Student: The target is dynein light chain from Schistosomatidae: MANGMAIDKSRAVIDKSDMLPEMEDDAVYVAANAMEKHNIDMHIASYIKHEFDRKYKPTWNCIVGKNFGSFIHHDRGGFVSFRLNGLNVLLFKLG

The starting minibinder is: MEEEEKMYEELYKEMAKLAKEKGVEITEEQIKKVVKYALKEGLEKLKSPELALAYARRYIELYLEFRKAMYEGKDPPEILAKMQAELKREFGQ

All structures and effects discussed here are computed predictions, unverified by measurement.

Does the binder's double substitution Phe66Lys and Asp75Arg hurt or help binding?

Tutor: It is predicted to hurt, so the starting design remains the parent sequence. The binder's Phe66 lies against target Glu22, while its Asp75 only grazes target Arg54. The variant has no reliable placement on the target. Losing the ring or bringing two arginines together could be responsible, but this pair cannot separate them.

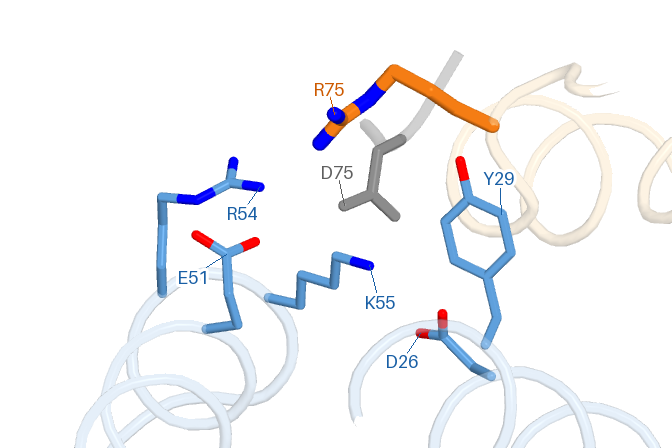
Asp75Arg, with the old side chain gray, the new one orange, and target Asp26, Tyr29, Glu51, Arg54 and Lys55 blue. In every panel, a dashed line is a polar contact in that particular model; the description keeps to bonds found in a majority of the models.

Student: In which direction, if any, does Tyr37Phe move binding?

Tutor: No change is predicted, and tyrosine stays. In the binder's second helix, either ring rests against target Leu20 and Pro21, suggesting that the hydroxyl adds little.

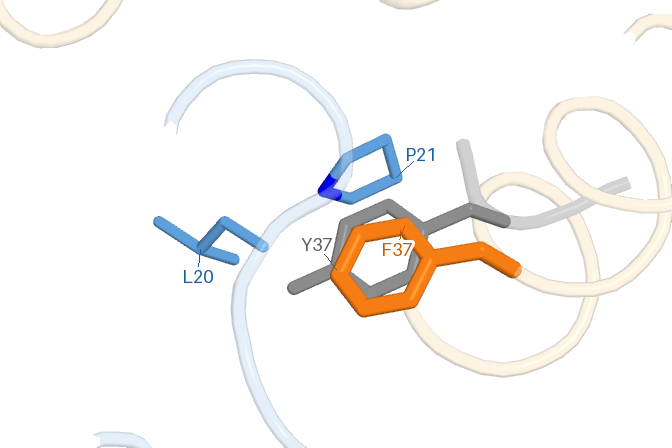
Tyr37Phe beside target Leu20 and Pro21.

Student: True or false: the Pro77Leu variant binds less tightly than the parent sequence.

Tutor: True, as modelled, so proline stays. Pro77, in the binder's fourth helix, sits against target Lys55, and with leucine the docking becomes uncertain. Proline's compact ring may suit the space or set the local backbone shape.

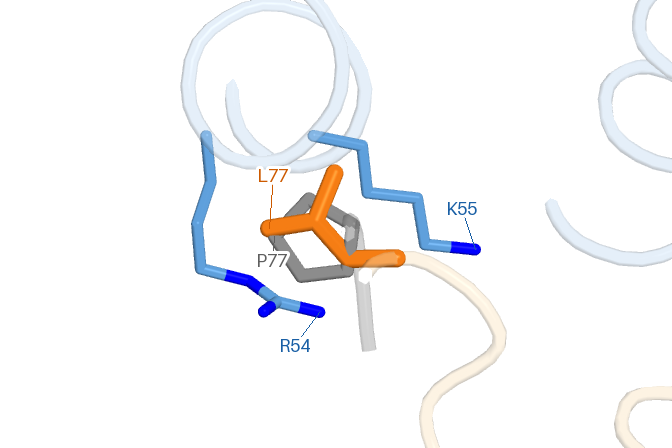
Pro77Leu laid onto the parent's pose, near target Arg54 and Lys55.

Student: What would you expect Arg67Leu with Leu80Ala to do to binding strength?

Tutor: I would expect them to weaken it, and neither is kept. The binder's Arg67 forms a salt bridge with target Asp25, and its Leu80 nestles against target Glu22 and Tyr56. No dependable arrangement emerges for the variant. It gives up both a charge pair and nonpolar bulk, and either loss could matter.

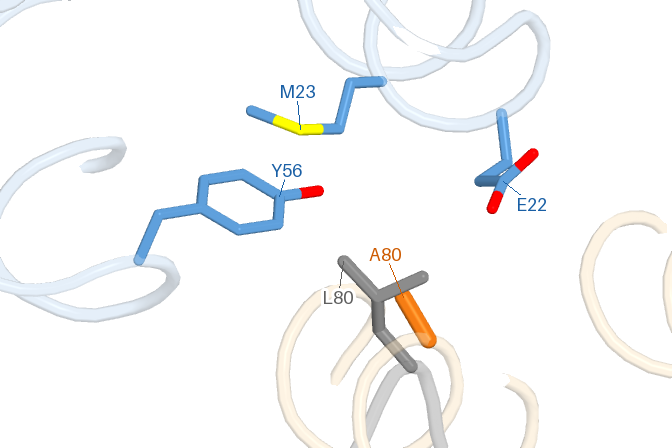
Leu80Ala laid onto the parent's pose, near target Glu22, Met23 and Tyr56.

Student: Does the Met70Phe variant bind more tightly or more loosely than the parent sequence?

Tutor: More loosely, by prediction, so it is dropped. Met70, in the binder's third helix, lies across target Asp25, Asp26 and Tyr29, with a backbone hydrogen bond to Tyr29. The phenylalanine variant cannot be placed with confidence, perhaps because a broad, rigid ring fits poorly here.

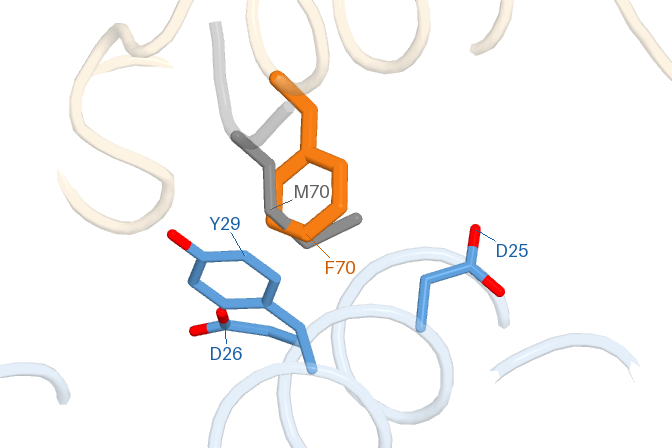
Met70Phe beside target Asp25, Asp26 and Tyr29.

Student: Does Phe66Leu hurt or help binding?

Tutor: It hurts in the prediction and is set aside. Leucine keeps the position nonpolar, yet the bound arrangement becomes unclear. The flat ring may cover the carbon stretch of target Glu22 better than a smaller, branched side chain can.

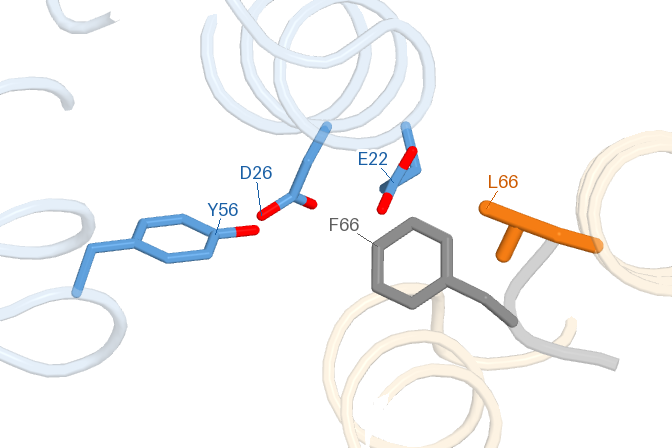
Phe66Leu near target Glu22, Asp26 and Tyr56.

Student: Which way, if any, does binding move with Phe66Tyr?

Tutor: Downward, as computed, so Phe66 stays. The ring that meets target Glu22 is preserved, but again no trustworthy complex results. The added hydroxyl may be hard to accommodate, which suggests that both shape and nonpolar character matter here.

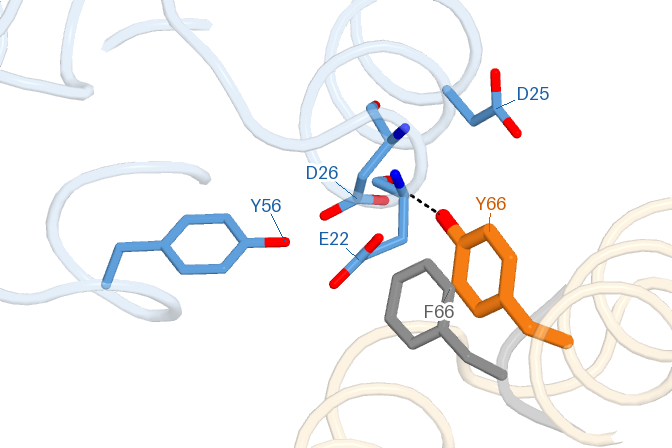
Phe66Tyr near target Glu22, Asp25, Asp26 and Tyr56.

Student: True or false: the Met70Leu variant binds less tightly than the parent sequence.

Tutor: False; it is predicted to bind more tightly and becomes the parent sequence. Leucine keeps the packing against target Asp25, Asp26 and Tyr29, although the backbone hydrogen bond disappears. The contacts alone do not explain the gain. Possibly leucine fills the same space with less flexibility to lose on binding.

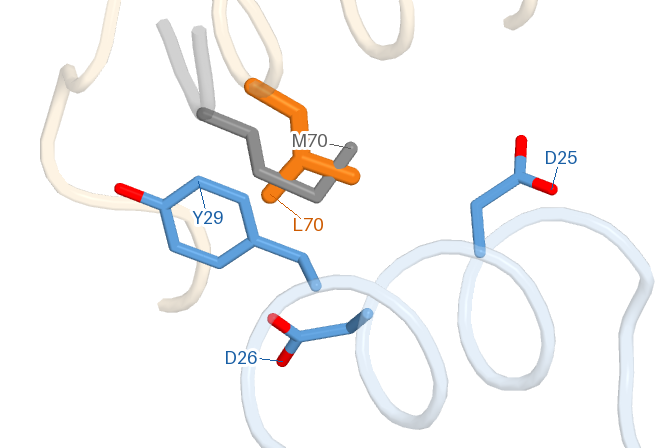
Met70Leu beside target Asp25, Asp26 and Tyr29.

Student: What, if anything, should Gln30Arg do to binding strength?

Tutor: It is expected to strengthen it greatly, and it is carried forward. Gln30, in the binder's second helix, hydrogen-bonds to target Asp25 in the starting design but has no steady partner in the current parent sequence. Arginine forms salt bridges with target Glu24 and Asp25 and a hydrogen bond to the backbone of target Pro21. Its length and positive charge appear well matched to this acidic helix. Elsewhere, binder Tyr71 gains contact with target Tyr29, while binder Tyr37 loses target Leu20.

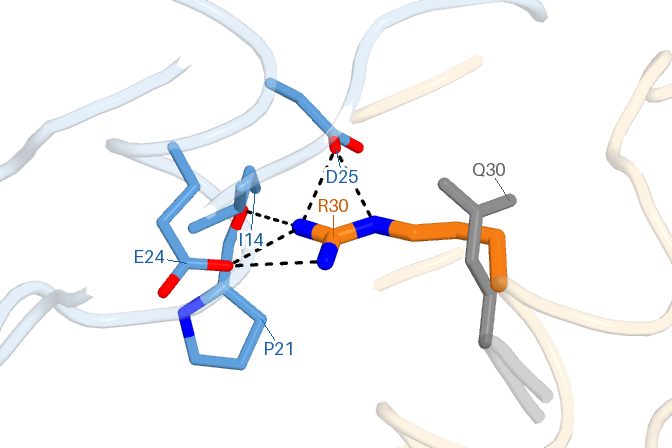
Gln30Arg with target Ile14, Pro21, Glu24 and Asp25.

Student: With Lys33Arg and Tyr59Arg together, is binding tighter or looser?

Tutor: Tighter, as modelled, and both join the parent sequence. The binder's Lys33 only brushes target Ile14 at this stage, whereas Arg33 lies against it and forms a salt bridge with target Glu24. In the binder's third helix, Tyr59 contacts target Pro21 and Glu22 and hydrogen-bonds to the latter; Arg59 trades this for a salt bridge with Glu22. Binder Pro77 also picks up target Tyr56, while binder Leu80 exchanges Tyr56 for target Leu20. Better charge pairing is a plausible cause, but neither substitution can take the credit alone.

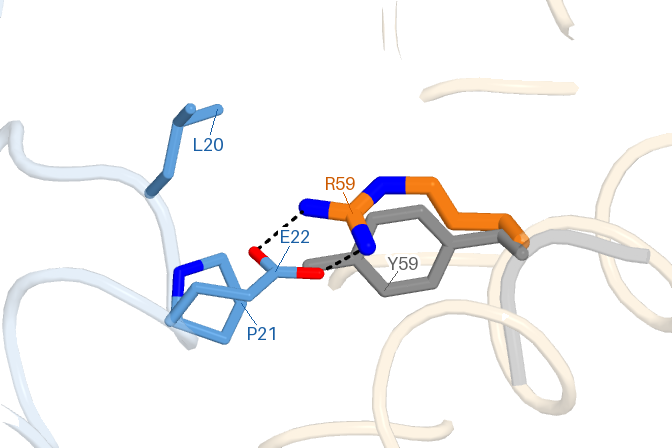
Tyr59Arg with target Leu20, Pro21 and Glu22.

Student: Does Lys6Arg help or hurt?

Tutor: Neither, by prediction, so lysine stays. At this position in the binder's first helix, neither side chain has lasting contact with the target. Arginine seems to offer little without a partner in reach.

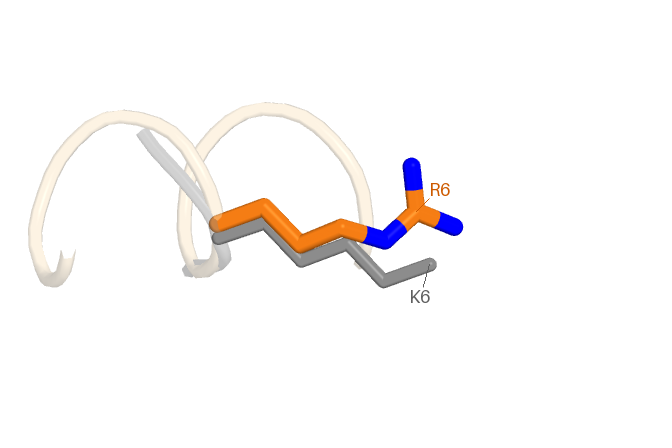
Lys6Arg, with no target residue close enough to be drawn.

Student: What is the direction of any change for Arg59Asn with Pro77Leu?

Tutor: Downward: predicted binding deteriorates, and both are discarded. The binder's Asn59 scarcely reaches target Glu22, so the salt bridge is gone. Its Leu77 still meets target Lys55 but loses proline's contact with target Tyr56. Pro77Leu is unfavorable alone in the starting design, so we cannot assign the decline to the lost salt bridge alone.

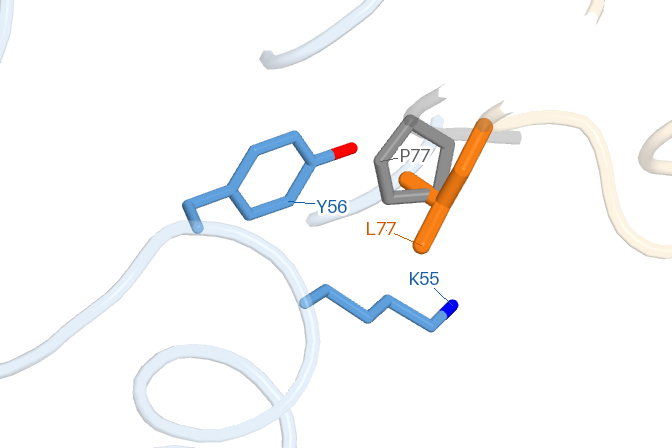
Pro77Leu beside target Lys55 and Tyr56.

Student: True or false: the variant with Arg59Gln and Leu70Gln binds less tightly than the parent sequence.

Tutor: True; its computed binding is far weaker, and neither is kept. The binder's Gln59 only skims target Leu20 and Glu22, with no salt bridge. Its Gln70 hydrogen-bonds to target Asp26 and still touches Tyr29, but no longer covers Asp25. Binder Tyr71 and Met83 lose target Lys9 and Glu22, respectively, while binder Tyr37 and Gln84 gain target Leu20. The new contacts apparently cannot replace the lost charge and packing, though each substitution's share is unknown.

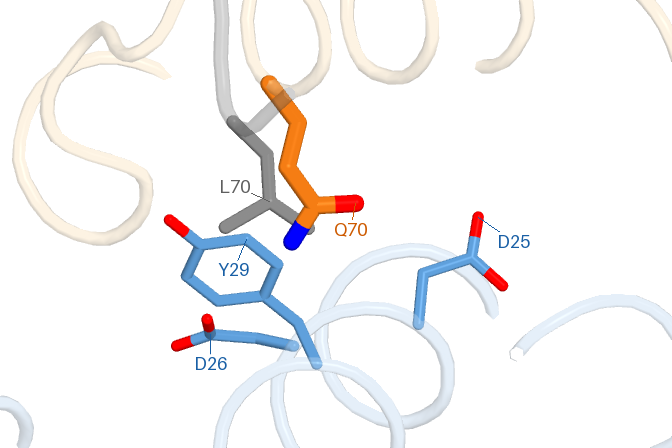
Leu70Gln beside target Asp25, Asp26 and Tyr29.

Student: What would you expect from Leu70Asn?

Tutor: Weaker binding is expected, so leucine stays. Asparagine hydrogen-bonds to target Asp26 but gives up leucine's packing against Asp25, Asp26 and Tyr29, while binder Arg30 adds packing against target Glu24. Even among acidic residues, a well-fitted nonpolar side chain seems worth more here than a hydrogen bond that must compete with water.

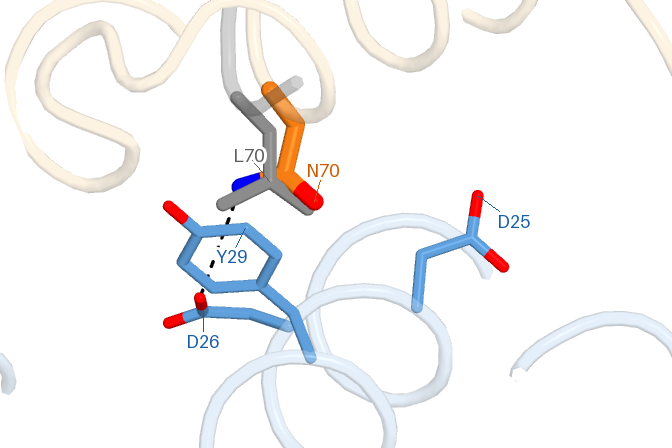
Leu70Asn beside target Asp25, Asp26 and Tyr29.

Student: Does the Asp75Asn variant hold the target more tightly or more loosely?

Tutor: Neither; it is predicted to bind about as well, and aspartate stays. Asp75, in a binder loop, has only a glancing contact with target Arg54, and asparagine has no consistent partner. That negative charge probably contributes little.

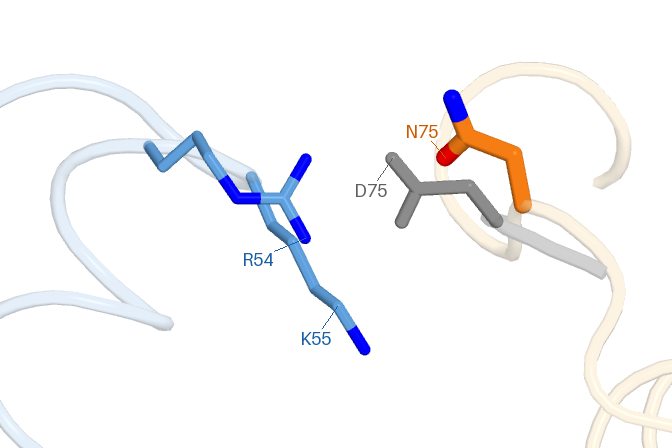
Asp75Asn near target Arg54 and Lys55.

Student: Does Arg33Ile hurt or help binding?

Tutor: It hurts greatly in the prediction, so arginine stays. The packing against target Ile14 and the salt bridge with target Glu24 disappear, leaving isoleucine just brushing target Met19. The binder shifts, and its Tyr37 regains target Leu20. This position seems to need reach and positive charge, both of which isoleucine lacks.

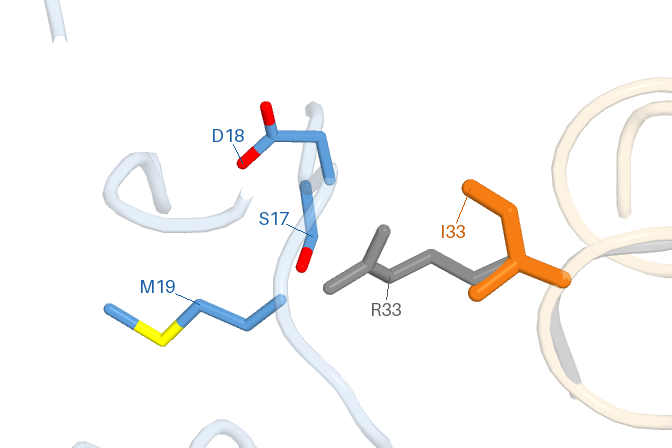
Arg33Ile, with the old binder laid onto the new pose, near target Ser17, Asp18 and Met19.

Student: Which way, if any, does Thr27Asn move binding?

Tutor: Neither way, as modelled, and threonine stays. Thr27, in a binder loop, rests against target Ser10, whereas asparagine hydrogen-bonds to that residue's backbone. One modest contact appears to replace another.

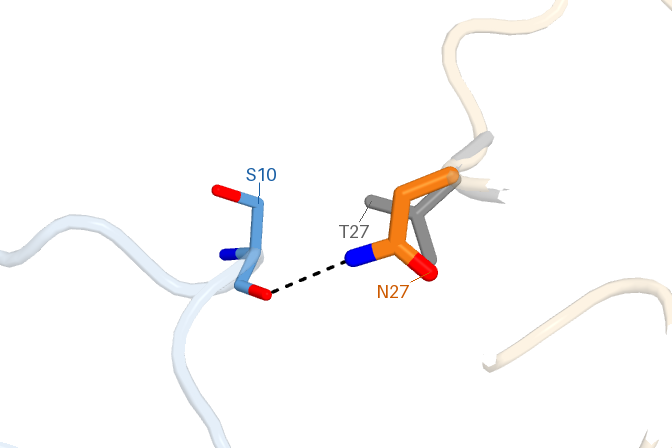
Thr27Asn beside target Ser10.

Student: Which design comes out best overall?

Tutor: The one carrying Gln30Arg, Lys33Arg, Tyr59Arg and Met70Leu. Its interface is modelled with confidence, and its predicted binding is far better than the starting design's.

Its sequence is: MEEEEKMYEELYKEMAKLAKEKGVEITEERIKRVVKYALKEGLEKLKSPELALAYARRRIELYLEFRKALYEGKDPPEILAKMQAELKREFGQ

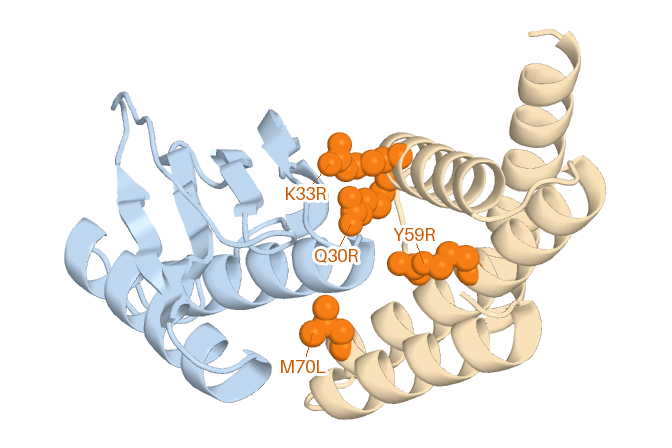
The final complex, with the target pale blue, the binder pale orange and the side chains that differ from the start as orange spheres.

Student: What does this target want from a binder?

Tutor: The predictions favor long, positive side chains facing its acidic helix. Binder Arg30 pairs with target Glu24 and Asp25, Arg33 with Glu24, Arg59 with Glu22, and Arg67 with Asp25. The evidence is clearest for Arg30 and Arg33, since the other two change only in double substitutions.

They also favor closely fitted packing around those charges: binder Phe66 against target Glu22, Leu70 across target Asp25, Asp26 and Tyr29, and Pro77 against target Lys55 and Tyr56. The binder's Tyr63, Leu80 and Met83 add packing around target Glu22, though their individual worth is not isolated, and either tyrosine or phenylalanine serves at binder position 37.

The substitutions at binder positions 6 and 27, and asparagine at 75, make little predicted difference. The predictions argue against isoleucine at 33, leucine or tyrosine at 66, leucine at 77, and either a bulky ring or a short polar side chain at 70.